# Reading a minibinder's interface with peroxiredoxin

The binder covers a patch of peroxiredoxin made of two helical stretches and the loops beside them. Much of this surface is lined with small or nonpolar side chains, and a pair of aspartates lies to one side. A 70-residue minibinder lays two helices across it.

Target sequence: MSGGSLRHKAGPQLTRPGPGSFRQAPRPARPGIWLYHSDMAKKLVIKVTAGADAPERCSQAFTVAAVAVASGVDVSVWLTGESAWFALPGRAAEFELPHAAPLPDLIDSILAGGRLTLCTQCAARRDITEEDVLKGVRIAGAQVFVQESLADDTQALVY

Starting binder: HLTPEEIRETEEEIARYLSVLYRKLGEYKEALANATSDEAREAAEFHVSFTQGLIALVLQQRANFRAAQQ

Here is the predicted structure of the unmutated complex.
Amino acid sequence: MSGGSLRHKAGPQLTRPGPGSFRQAPRPARPGIWLYHSDMAKKLVIKVTAGADAPERCSQAFTVAAVAVASGVDVSVWLTGESAWFALPGRAAEFELPHAAPLPDLIDSILAGGRLTLCTQCAARRDITEEDVLKGVRIAGAQVFVQESLADDTQALVY
Amino acid sequence: HLTPEEIRETEEEIARYLSVLYRKLGEYKEALANATSDEAREAAEFHVSFTQGLIALVLQQRANFRAAQQ
């Protein structure tokens, strides 16, 4: 029933403002619940390159990220490739993999306790804009990914 | 040392995260109680166990955080 490549894009009502509103932008990705411990906390940057096209790799990336958030790690997740679709409302719910946590739950955990970023080029390639994405998702490019990956006390994983 | 405001903000973020996890745990326990197939039962059991694991991790980290403030 729902879900498919021609489902609606995220609705235009995701953003409210016209010009002149003091509300300027969607809330940025939260910096993580462990931010104030970051001078002691390890940081983990996770680049996800798979979605429904490689379900086990996709699920492992999000599972590791969610467990890391719960473990007190400063986590930043980057959506690239087919995982880019999961930045849109309802799209993670279409993902299915037996013996895995539901992808919407993993994404909720990451948004609640970490940071979730959609790659700029992956968004543009799919006609995804800031108005389309889940609340709390940042759109940013490779320069930011490199800066995060090279920060002190940081490990980077690519799935 | 964190300021009182920074401590409060951290506690609020942890509480918000735990609130989400406990709500999902309740949903999965209900799904388990209502499961009518082996597949549905197995999925719900896994979701309960995984969510309980996350809660335990967050509770331990909150305890560690509070101990560090004394």
């Amino acid at each position: 029933m729902s879900g498919g490549s021609l489902r609606h894009k995220a609705g235009p009502q995701l953003t409210r403002p016209g010009p002149g509103s003091f509300r300027q932008a969607p809330r940025p990705a939260r910096p993580g619940i462990w931010l104030y411990h970051s001078d002691m906390a390890k940081k983990l940057v996770i680049k996800v390159t798979a979605g429904a096209d490689a379900p086990e790799r996709c699920s492992q990336a999000f599972t590791v990220a969610a467990v890391a958030v719960a473990s007190g790690v400063d986590v930043s997740v980057w959506l690239t490739g087919e995982s880019a679709w999961f930045a849109l409302p309802g799209r993670a719910a279409e993902f299915e993999l037996p013996h895995a946590a539901p992808l919407p739950d993993l994404i909720d955990s990451i948004l609640a306790g970490g940071r979730l970023t959609l790659c700029t080029q992956c968004a543009a390639r799919r006609d995804i804009t800031e108005e389309d994405v889940l609340k709390g998702v940042r759109i940013a490019g490779a320069q930011v990914f490199v800066q995060e990956s090279l920060a002190d006390d940081t490990q980077a994983l690519v799935y | 040392h964190l300021t009182p405001e920074e401590i409060r903000e951290t506690e609020e973020e942890i509480a918000r995260y735990l609130s989400v996890l406990y709500r999902k745990l309740g949903e999965y326990k209900e799904a388990l109680a209502n499961a009518t197939s082996d597949e549905a039962r197995e999925a719900a059991e896994f979701h309960v166990s995984f969510t309980q694991g996350l809660i335990a991790l967050v509770l331990q980290q909150r305890a560690n955080f509070r101990a560090a403030q004394q």

Every structure here is computed, and every gain, loss or tie is an estimate, not a measurement. Each round mutates the template, meaning the best design so far, and is compared with it. Mutations are always in the binder, and residues of peroxiredoxin are marked as the target's.

## Helix 1 and the edges of the interface

Round 1. R16, on helix 1, has no steady contact with the target. Is R16→Q good or bad for predicted binding?

Prediction: Neither. The glutamine only grazes target R30, so this peripheral charge seems to matter little. The starting design remains the template.

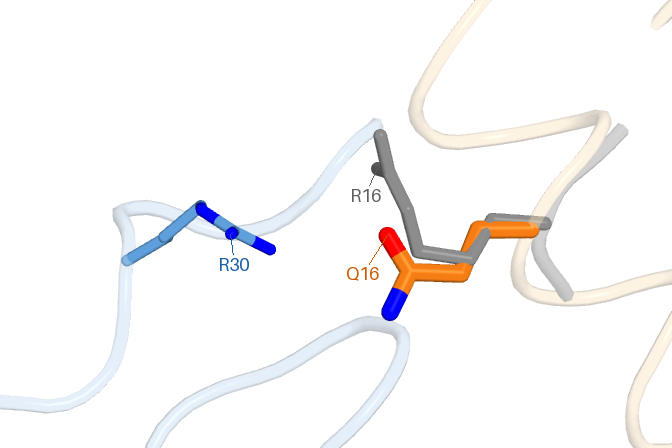
R16→Q near target R30, with the old side chain in gray, the new one in orange and the target's residues in blue. These views use one predicted model apiece and draw its polar contacts as dashes; the text counts only contacts that most of the models share.

Round 2. Q61, on helix 2, rests against target W34, S71 and G72. Does Q61→R gain or lose modelled affinity?

Prediction: It loses affinity, and Q61 stays. The arginine hydrogen-bonds to the backbone of target V69 and still touches G72, but the binder shifts. E6 leaves target Y36, and E13 and Y17 leave target I33. The longer side chain probably fits only at the expense of packing elsewhere.

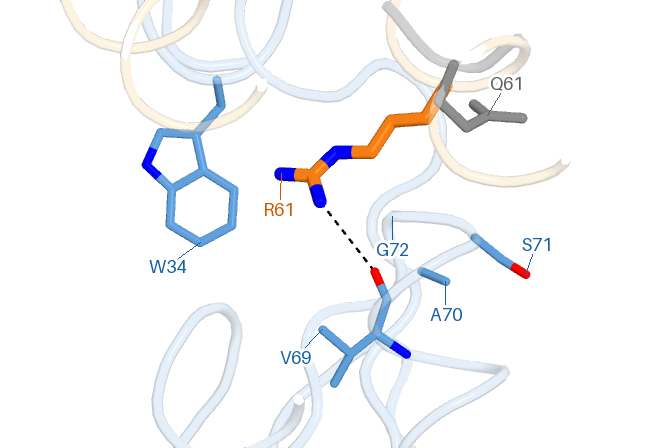
Q61→R with target W34 and V69 through G72.

Round 3. E13 lies against target I33, I14 against target W34, and E42, on helix 2, against target H99. Does E13→D + I14→M + E42→D improve or worsen computed binding?

Prediction: Neither; it looks neutral, and the template is unchanged. D13 forms a salt bridge with target R30, M14 keeps the W34 contact, and the shorter D42 no longer holds H99. These changes may cancel, or each may be minor.

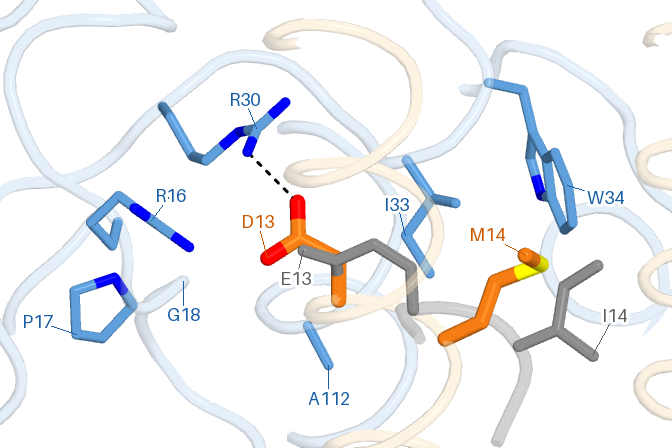
E13→D and I14→M, with target residues including R30, I33 and W34.

Round 4. R16 is still without a steady partner. Which is expected to bind more strongly, R16→Y or the template?

Prediction: They look equivalent, so R16 stays. The tyrosine reaches target A112 to no clear benefit. With arginine, glutamine and tyrosine all comparable, position 16 appears permissive.

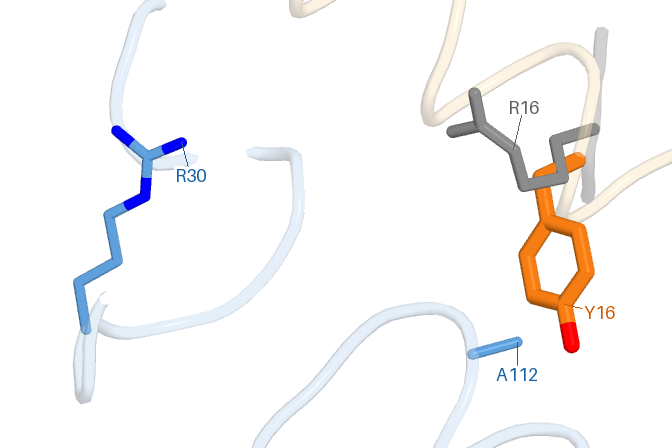
R16→Y with target R30 and A112.

## Around the aspartates and the neighboring loop

Round 5. K24, on helix 1, forms salt bridges with target D105 and D108. E42 touches target H99, and F50, on helix 2, nestles among target T63, V67, A101 and L106. Is K24→M + E42→D + F50→I good or bad for modelled binding?

Prediction: Very bad, and the variant is dropped. It cannot be placed reliably on the target, so there are no new contacts to read. E42→D was part of a neutral set in round 3, which casts suspicion on the lost lysine charge or the lost aromatic ring, but neither is isolated.

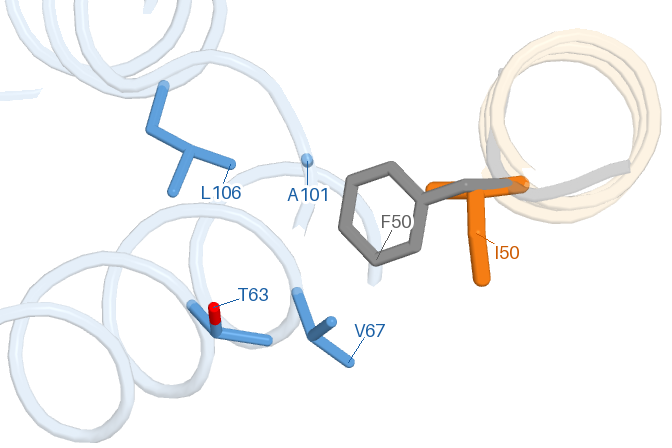
F50→I with target T63, V67, A101 and L106, the variant overlaid on the template's pose.

Round 6. Y28, on helix 1, touches target P102 and D105 and hydrogen-bonds to the latter. Does Y28→G gain or lose predicted affinity?

Prediction: It gains affinity and becomes the template. Glycine makes no steady contact itself, but H47 now hydrogen-bonds to target D105 and Y17 reaches target G113. E27 also comes near D105, a pairing of like charges. Removing the bulky ring may let neighboring residues settle more favorably: a side chain that makes contacts can still be in the way.

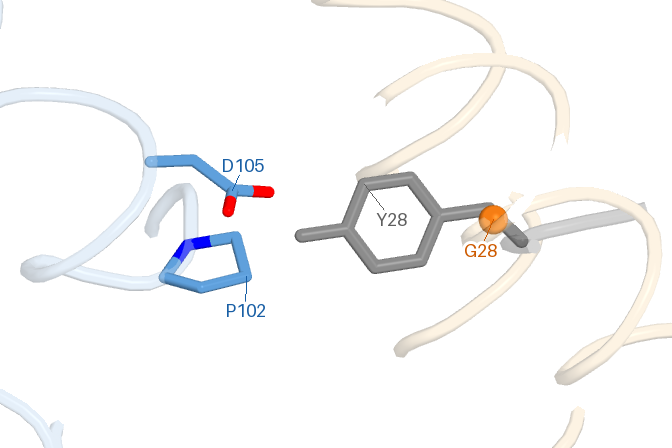
Y28→G with target P102 and D105.

Round 7. S49, on helix 2, makes no lasting contact with the target. Does S49→E improve or worsen expected binding?

Prediction: Neither, and S49 is kept. The glutamate finds no partner either, which probably explains the tie. A hydrogen bond from Q61 to the backbone of target S71 disappears without evident cost.

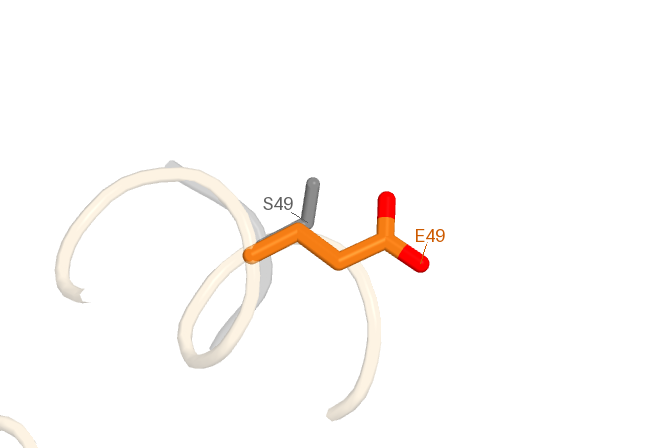
S49→E, with no target residue near enough to draw.

Round 8. E6 sits against target Y36 and I14 against target W34, while K24 pairs with target D105 and D108. Which should bind more strongly in the model, E6→S + I14→L + K24→L or the template?

Prediction: The template, by a wide margin, and it stays. No trustworthy arrangement of the complex emerges. As in round 5, K24 loses its salt bridges, but two other contacts change with it, so the cause remains open.

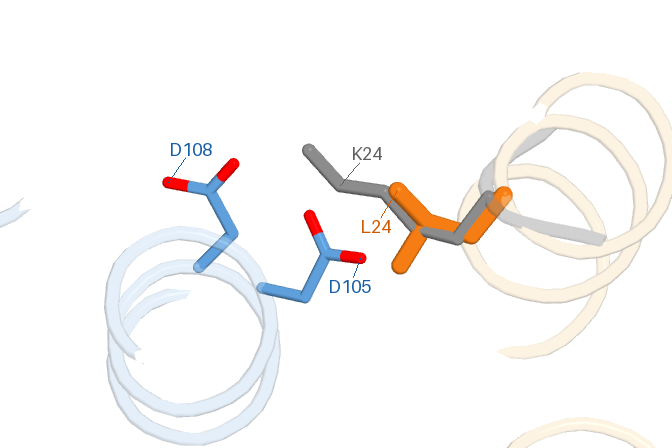
K24→L with target D105 and D108, the variant overlaid on the template's pose.

Round 9. H47, on helix 2, leans on target P102 and hydrogen-bonds to target D105. Is H47→R good or bad for computed binding?

Prediction: Very good, and this is the new template. Arginine keeps the P102 contact and forms a salt bridge with D105. Histidine is mostly uncharged at neutral pH, so a full positive charge on a long, flexible side chain likely suits the aspartate much better.

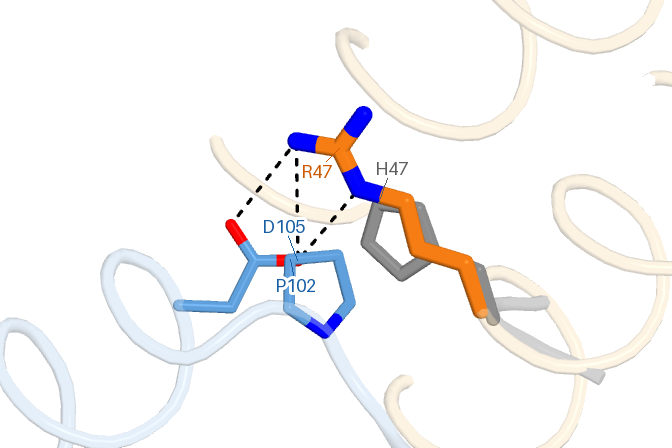
H47→R with target P102 and D105.

## The middle of helix 1

Round 10. V20 rests on target A112. Does V20→W gain or lose modelled affinity?

Prediction: It loses a great deal and is discarded. The tryptophan contacts target P26, D108 and S109, but the binder moves, and Y17 comes away from target I33 and S109. The large ring seems too bulky for the space that valine occupies.

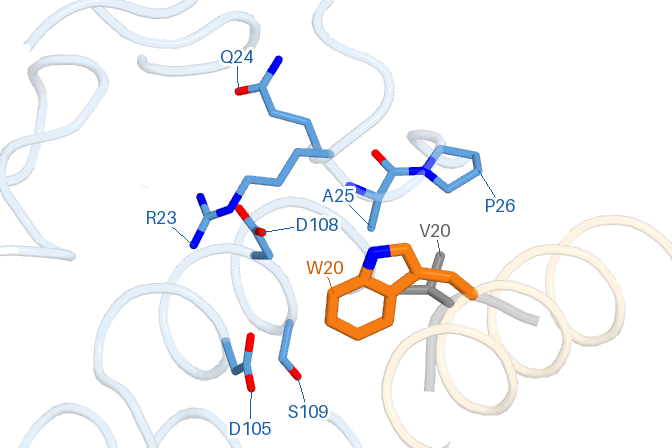
V20→W with target residues including P26, D108 and S109.

Round 11. V20 is again the starting point, against target A112. Does V20→I improve or worsen predicted binding?

Prediction: Neither; it looks neutral, and valine stays. Isoleucine only brushes A112. One extra carbon is apparently tolerated where a double ring is not.

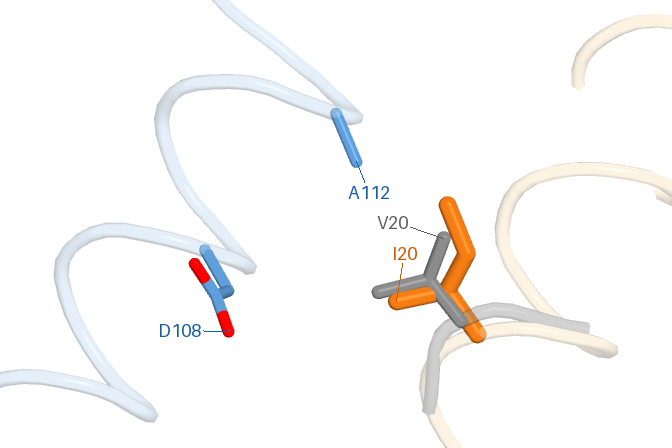
V20→I with target D108 and A112.

Round 12. E13 pairs with target R30 and touches I33. Y17 spreads over target I33, V69, S109, A112 and G113, with a hydrogen bond to S109. K24 bridges target D105 and D108. Which is expected to bind more strongly, E13→R + Y17→H + K24→I or the template?

Prediction: The variant appears stronger, and all three mutations carry forward. R13 just skims target A112 and G113. H17 touches target V69, A112 and G113 and hydrogen-bonds to both the side chain and the backbone of S109. I24 lies against target D105.

The binder also repositions. L2 and E6 leave target Y36, and I14 leaves target W34. In exchange, V20 meets target D108, the binder's R23 forms a salt bridge with that aspartate, and Q61 hydrogen-bonds to the backbone of target A70. No single mutation can take the credit. K24 is evidently dispensable in this setting, perhaps because R47 and R23 now pair with the two aspartates.

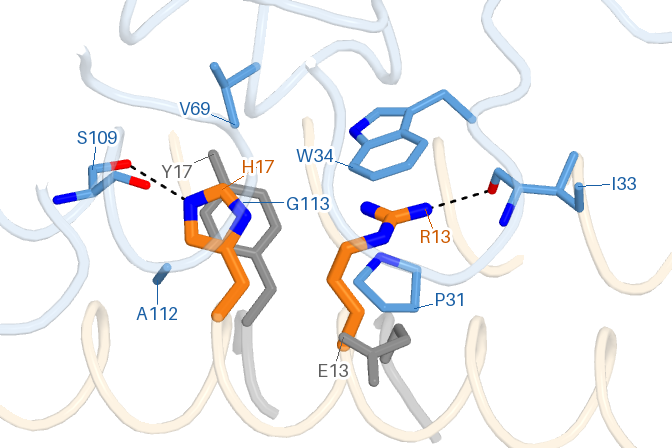
Y17→H and E13→R, with target residues including I33, V69, S109, A112 and G113.

## Both helices across the target's face

Round 13. R47 touches target P102 and forms a salt bridge with target D105. Is R47→D good or bad for modelled binding?

Prediction: Bad, so R47 stays. Aspartate still touches P102 but puts a negative charge beside D105. Together with round 9, this suggests that charge complementarity is what counts here.

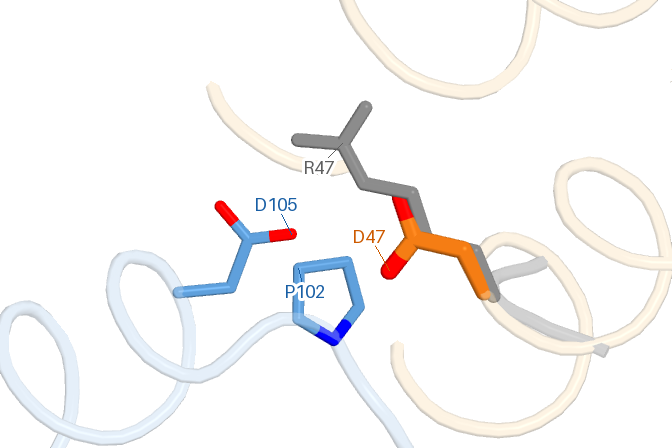
R47→D with target P102 and D105.

Round 14. V58, on helix 2, sits against target A70, and their backbones share a hydrogen bond. Does V58→L gain or lose computed affinity?

Prediction: Neither; affinity is conserved, and V58 is retained. The binder shifts, the packing on A70 goes, and H17 leaves target G113. The backbone hydrogen bond needs no particular side chain and survives, which may explain the tolerance.

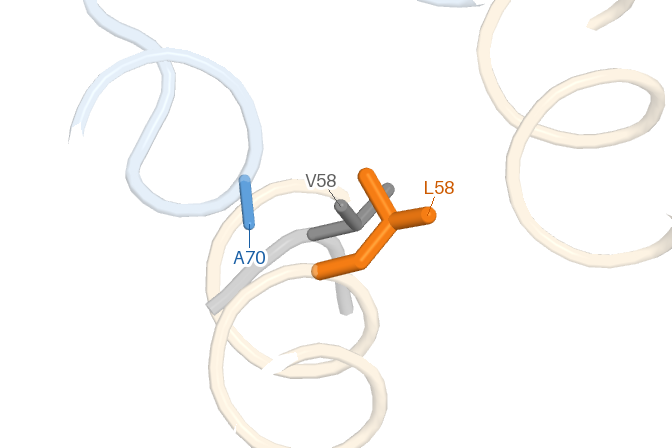
V58→L with target A70.

Round 15. R13 has only a glancing contact with target A112 and G113. Does R13→A improve or worsen expected binding?

Prediction: Neither, and the template stands. Alanine has no steady contact, while H17 loses its touch on target G113 and its bond to the backbone of target S109. The arginine itself probably contributes little.

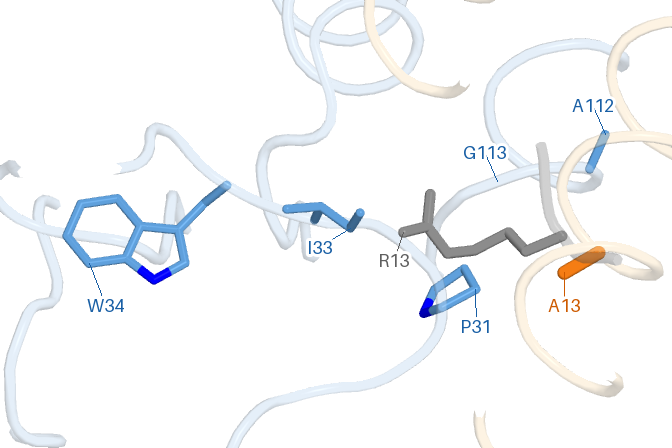
R13→A with target P31, I33, W34, A112 and G113.

Round 16. The binder's R23 pairs with target D108. F46 covers target H99, A100 and A101, and F50 sits among target T63, V67, A101 and L106. Which should bind more strongly in the model, R23→M + F46→W + F50→I or the template?

Prediction: The template, which is kept. M23 trades the salt bridge for a contact with the target's R16. W46 touches and hydrogen-bonds to target H99, and I50 reaches only target A100 and A101. The binder moves, L54 leaves target A66, and new contacts from E27 to target R7 and from Q61 to target S71 do not compensate. Isoleucine may be too small to replace F50, as round 5 also hints, but it is never tested alone.

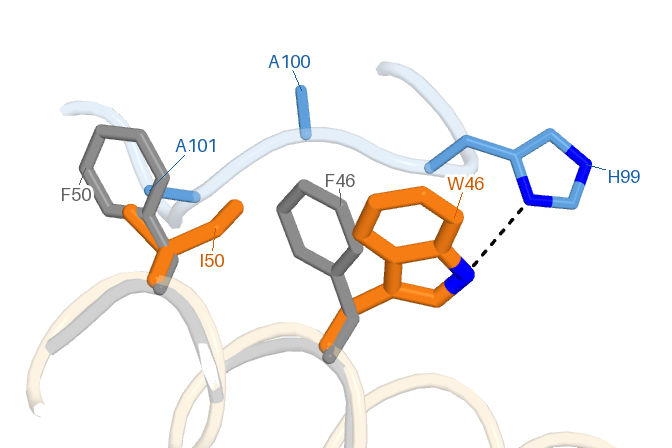
F50→I and F46→W with target H99, A100 and A101, the old binder overlaid on the new pose.

Round 17. R13 still lies at the fringe of target A112 and G113. Is R13→G good or bad for predicted binding?

Prediction: Neither, and R13 stays. Glycine makes no steady contact, and H17 again slips off target G113. This supports the view that the side chain at position 13 does little in this pose.

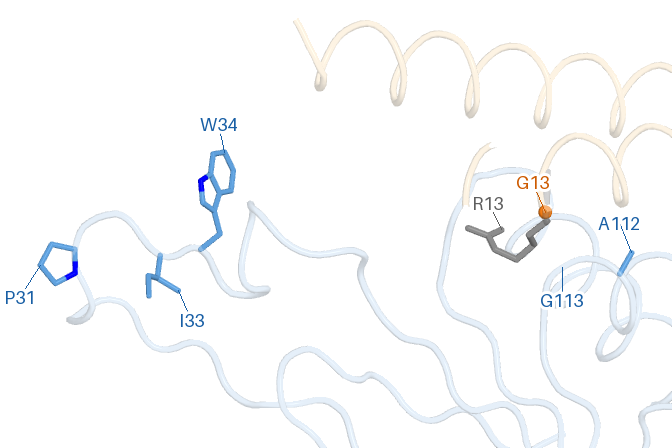
R13→G with target P31, I33, W34, A112 and G113.

Round 18. In the current template, V20 touches both target D108 and A112. Does V20→I gain or lose modelled affinity here?

Prediction: Neither; affinity is conserved, and valine remains. Isoleucine keeps only the D108 contact, while H17 leaves target G113 and L54 leaves target A66. As in round 11, either small branched side chain seems to serve.

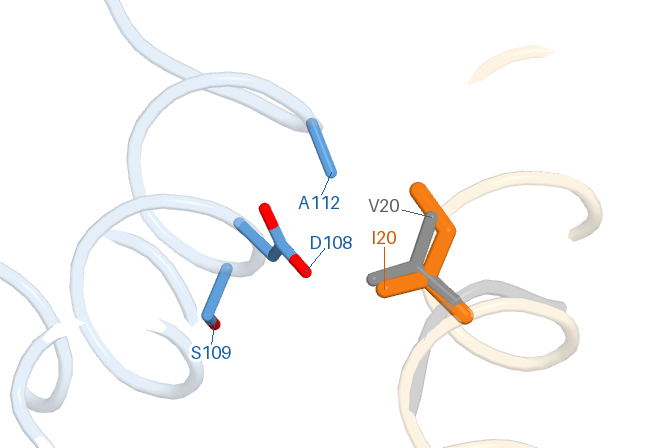
V20→I with target D108, S109 and A112.

Round 19. L21, on helix 1, only just reaches target S109. Does L21→F improve or worsen computed binding?

Prediction: It worsens it, and L21 stays. The ring presses on target A70 and S109 and the binder shifts. H17 loses both hydrogen bonds to S109, and L54 loses target A66. The added bulk probably displaces better interactions than it makes.

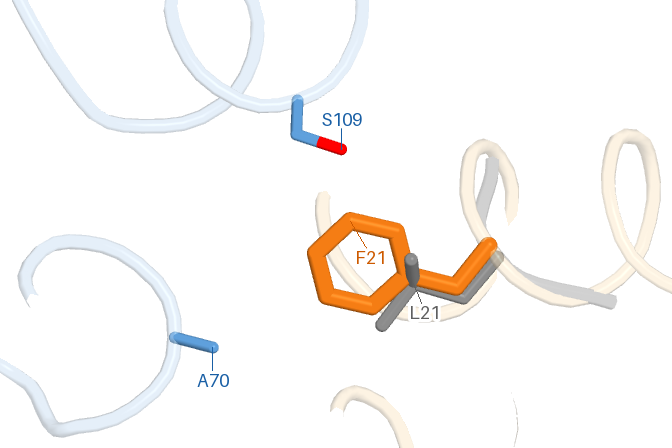
L21→F with target A70 and S109, the old binder overlaid on the new pose.

## What this surface asks of a binder

The best design overall comes from round 12 and carries E13→R + Y17→H + K24→I + Y28→G + H47→R. It is predicted to bind far better than the starting design, and its modelled interface is a confident one.

Final binder: HLTPEEIRETEERIARHLSVLYRILGEGKEALANATSDEAREAAEFRVSFTQGLIALVLQQRANFRAAQQ

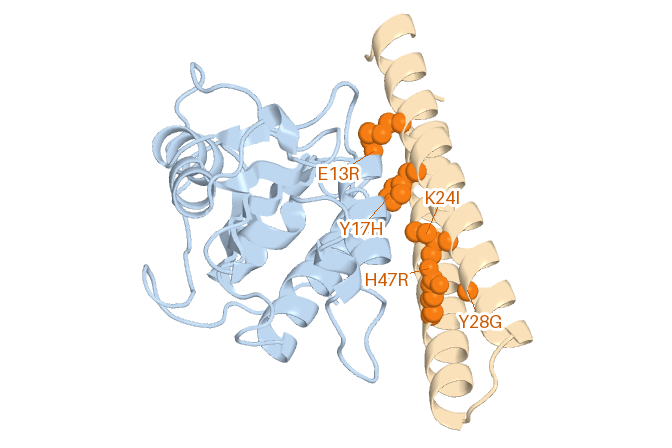
The final complex, with the target in pale blue, the binder in pale orange and the side chains that differ from the start as orange spheres.

The predictions favor positive charge facing the target's aspartates. The clearest case is arginine at position 47, opposite target D105. The binder's R23 pairs with target D108, though its contribution is not isolated. Nearby, glycine is favored over tyrosine at position 28.

Helix 2 supplies the nonpolar core. F46 covers the target's H99–A101 loop, F50 sits among target T63, V67, A101 and L106, and L54, L57 and V58 gather around target A70. The two phenylalanines are prudent to keep, although they are only ever changed alongside other residues. At position 61, glutamine is favored over arginine.

On helix 1, the favored design has H17 hydrogen-bonding to target S109, a small branched residue at 20, leucine at 21 and I24 against target D105. Positions 13, 16 and 49 tolerate the substitutions tried.

The predictions argue against a negative charge at 47 and against bulkier replacements such as tryptophan at 20, phenylalanine at 21 or arginine at 61. Each of those three larger residues makes new contacts, but shifts the binder and costs it others.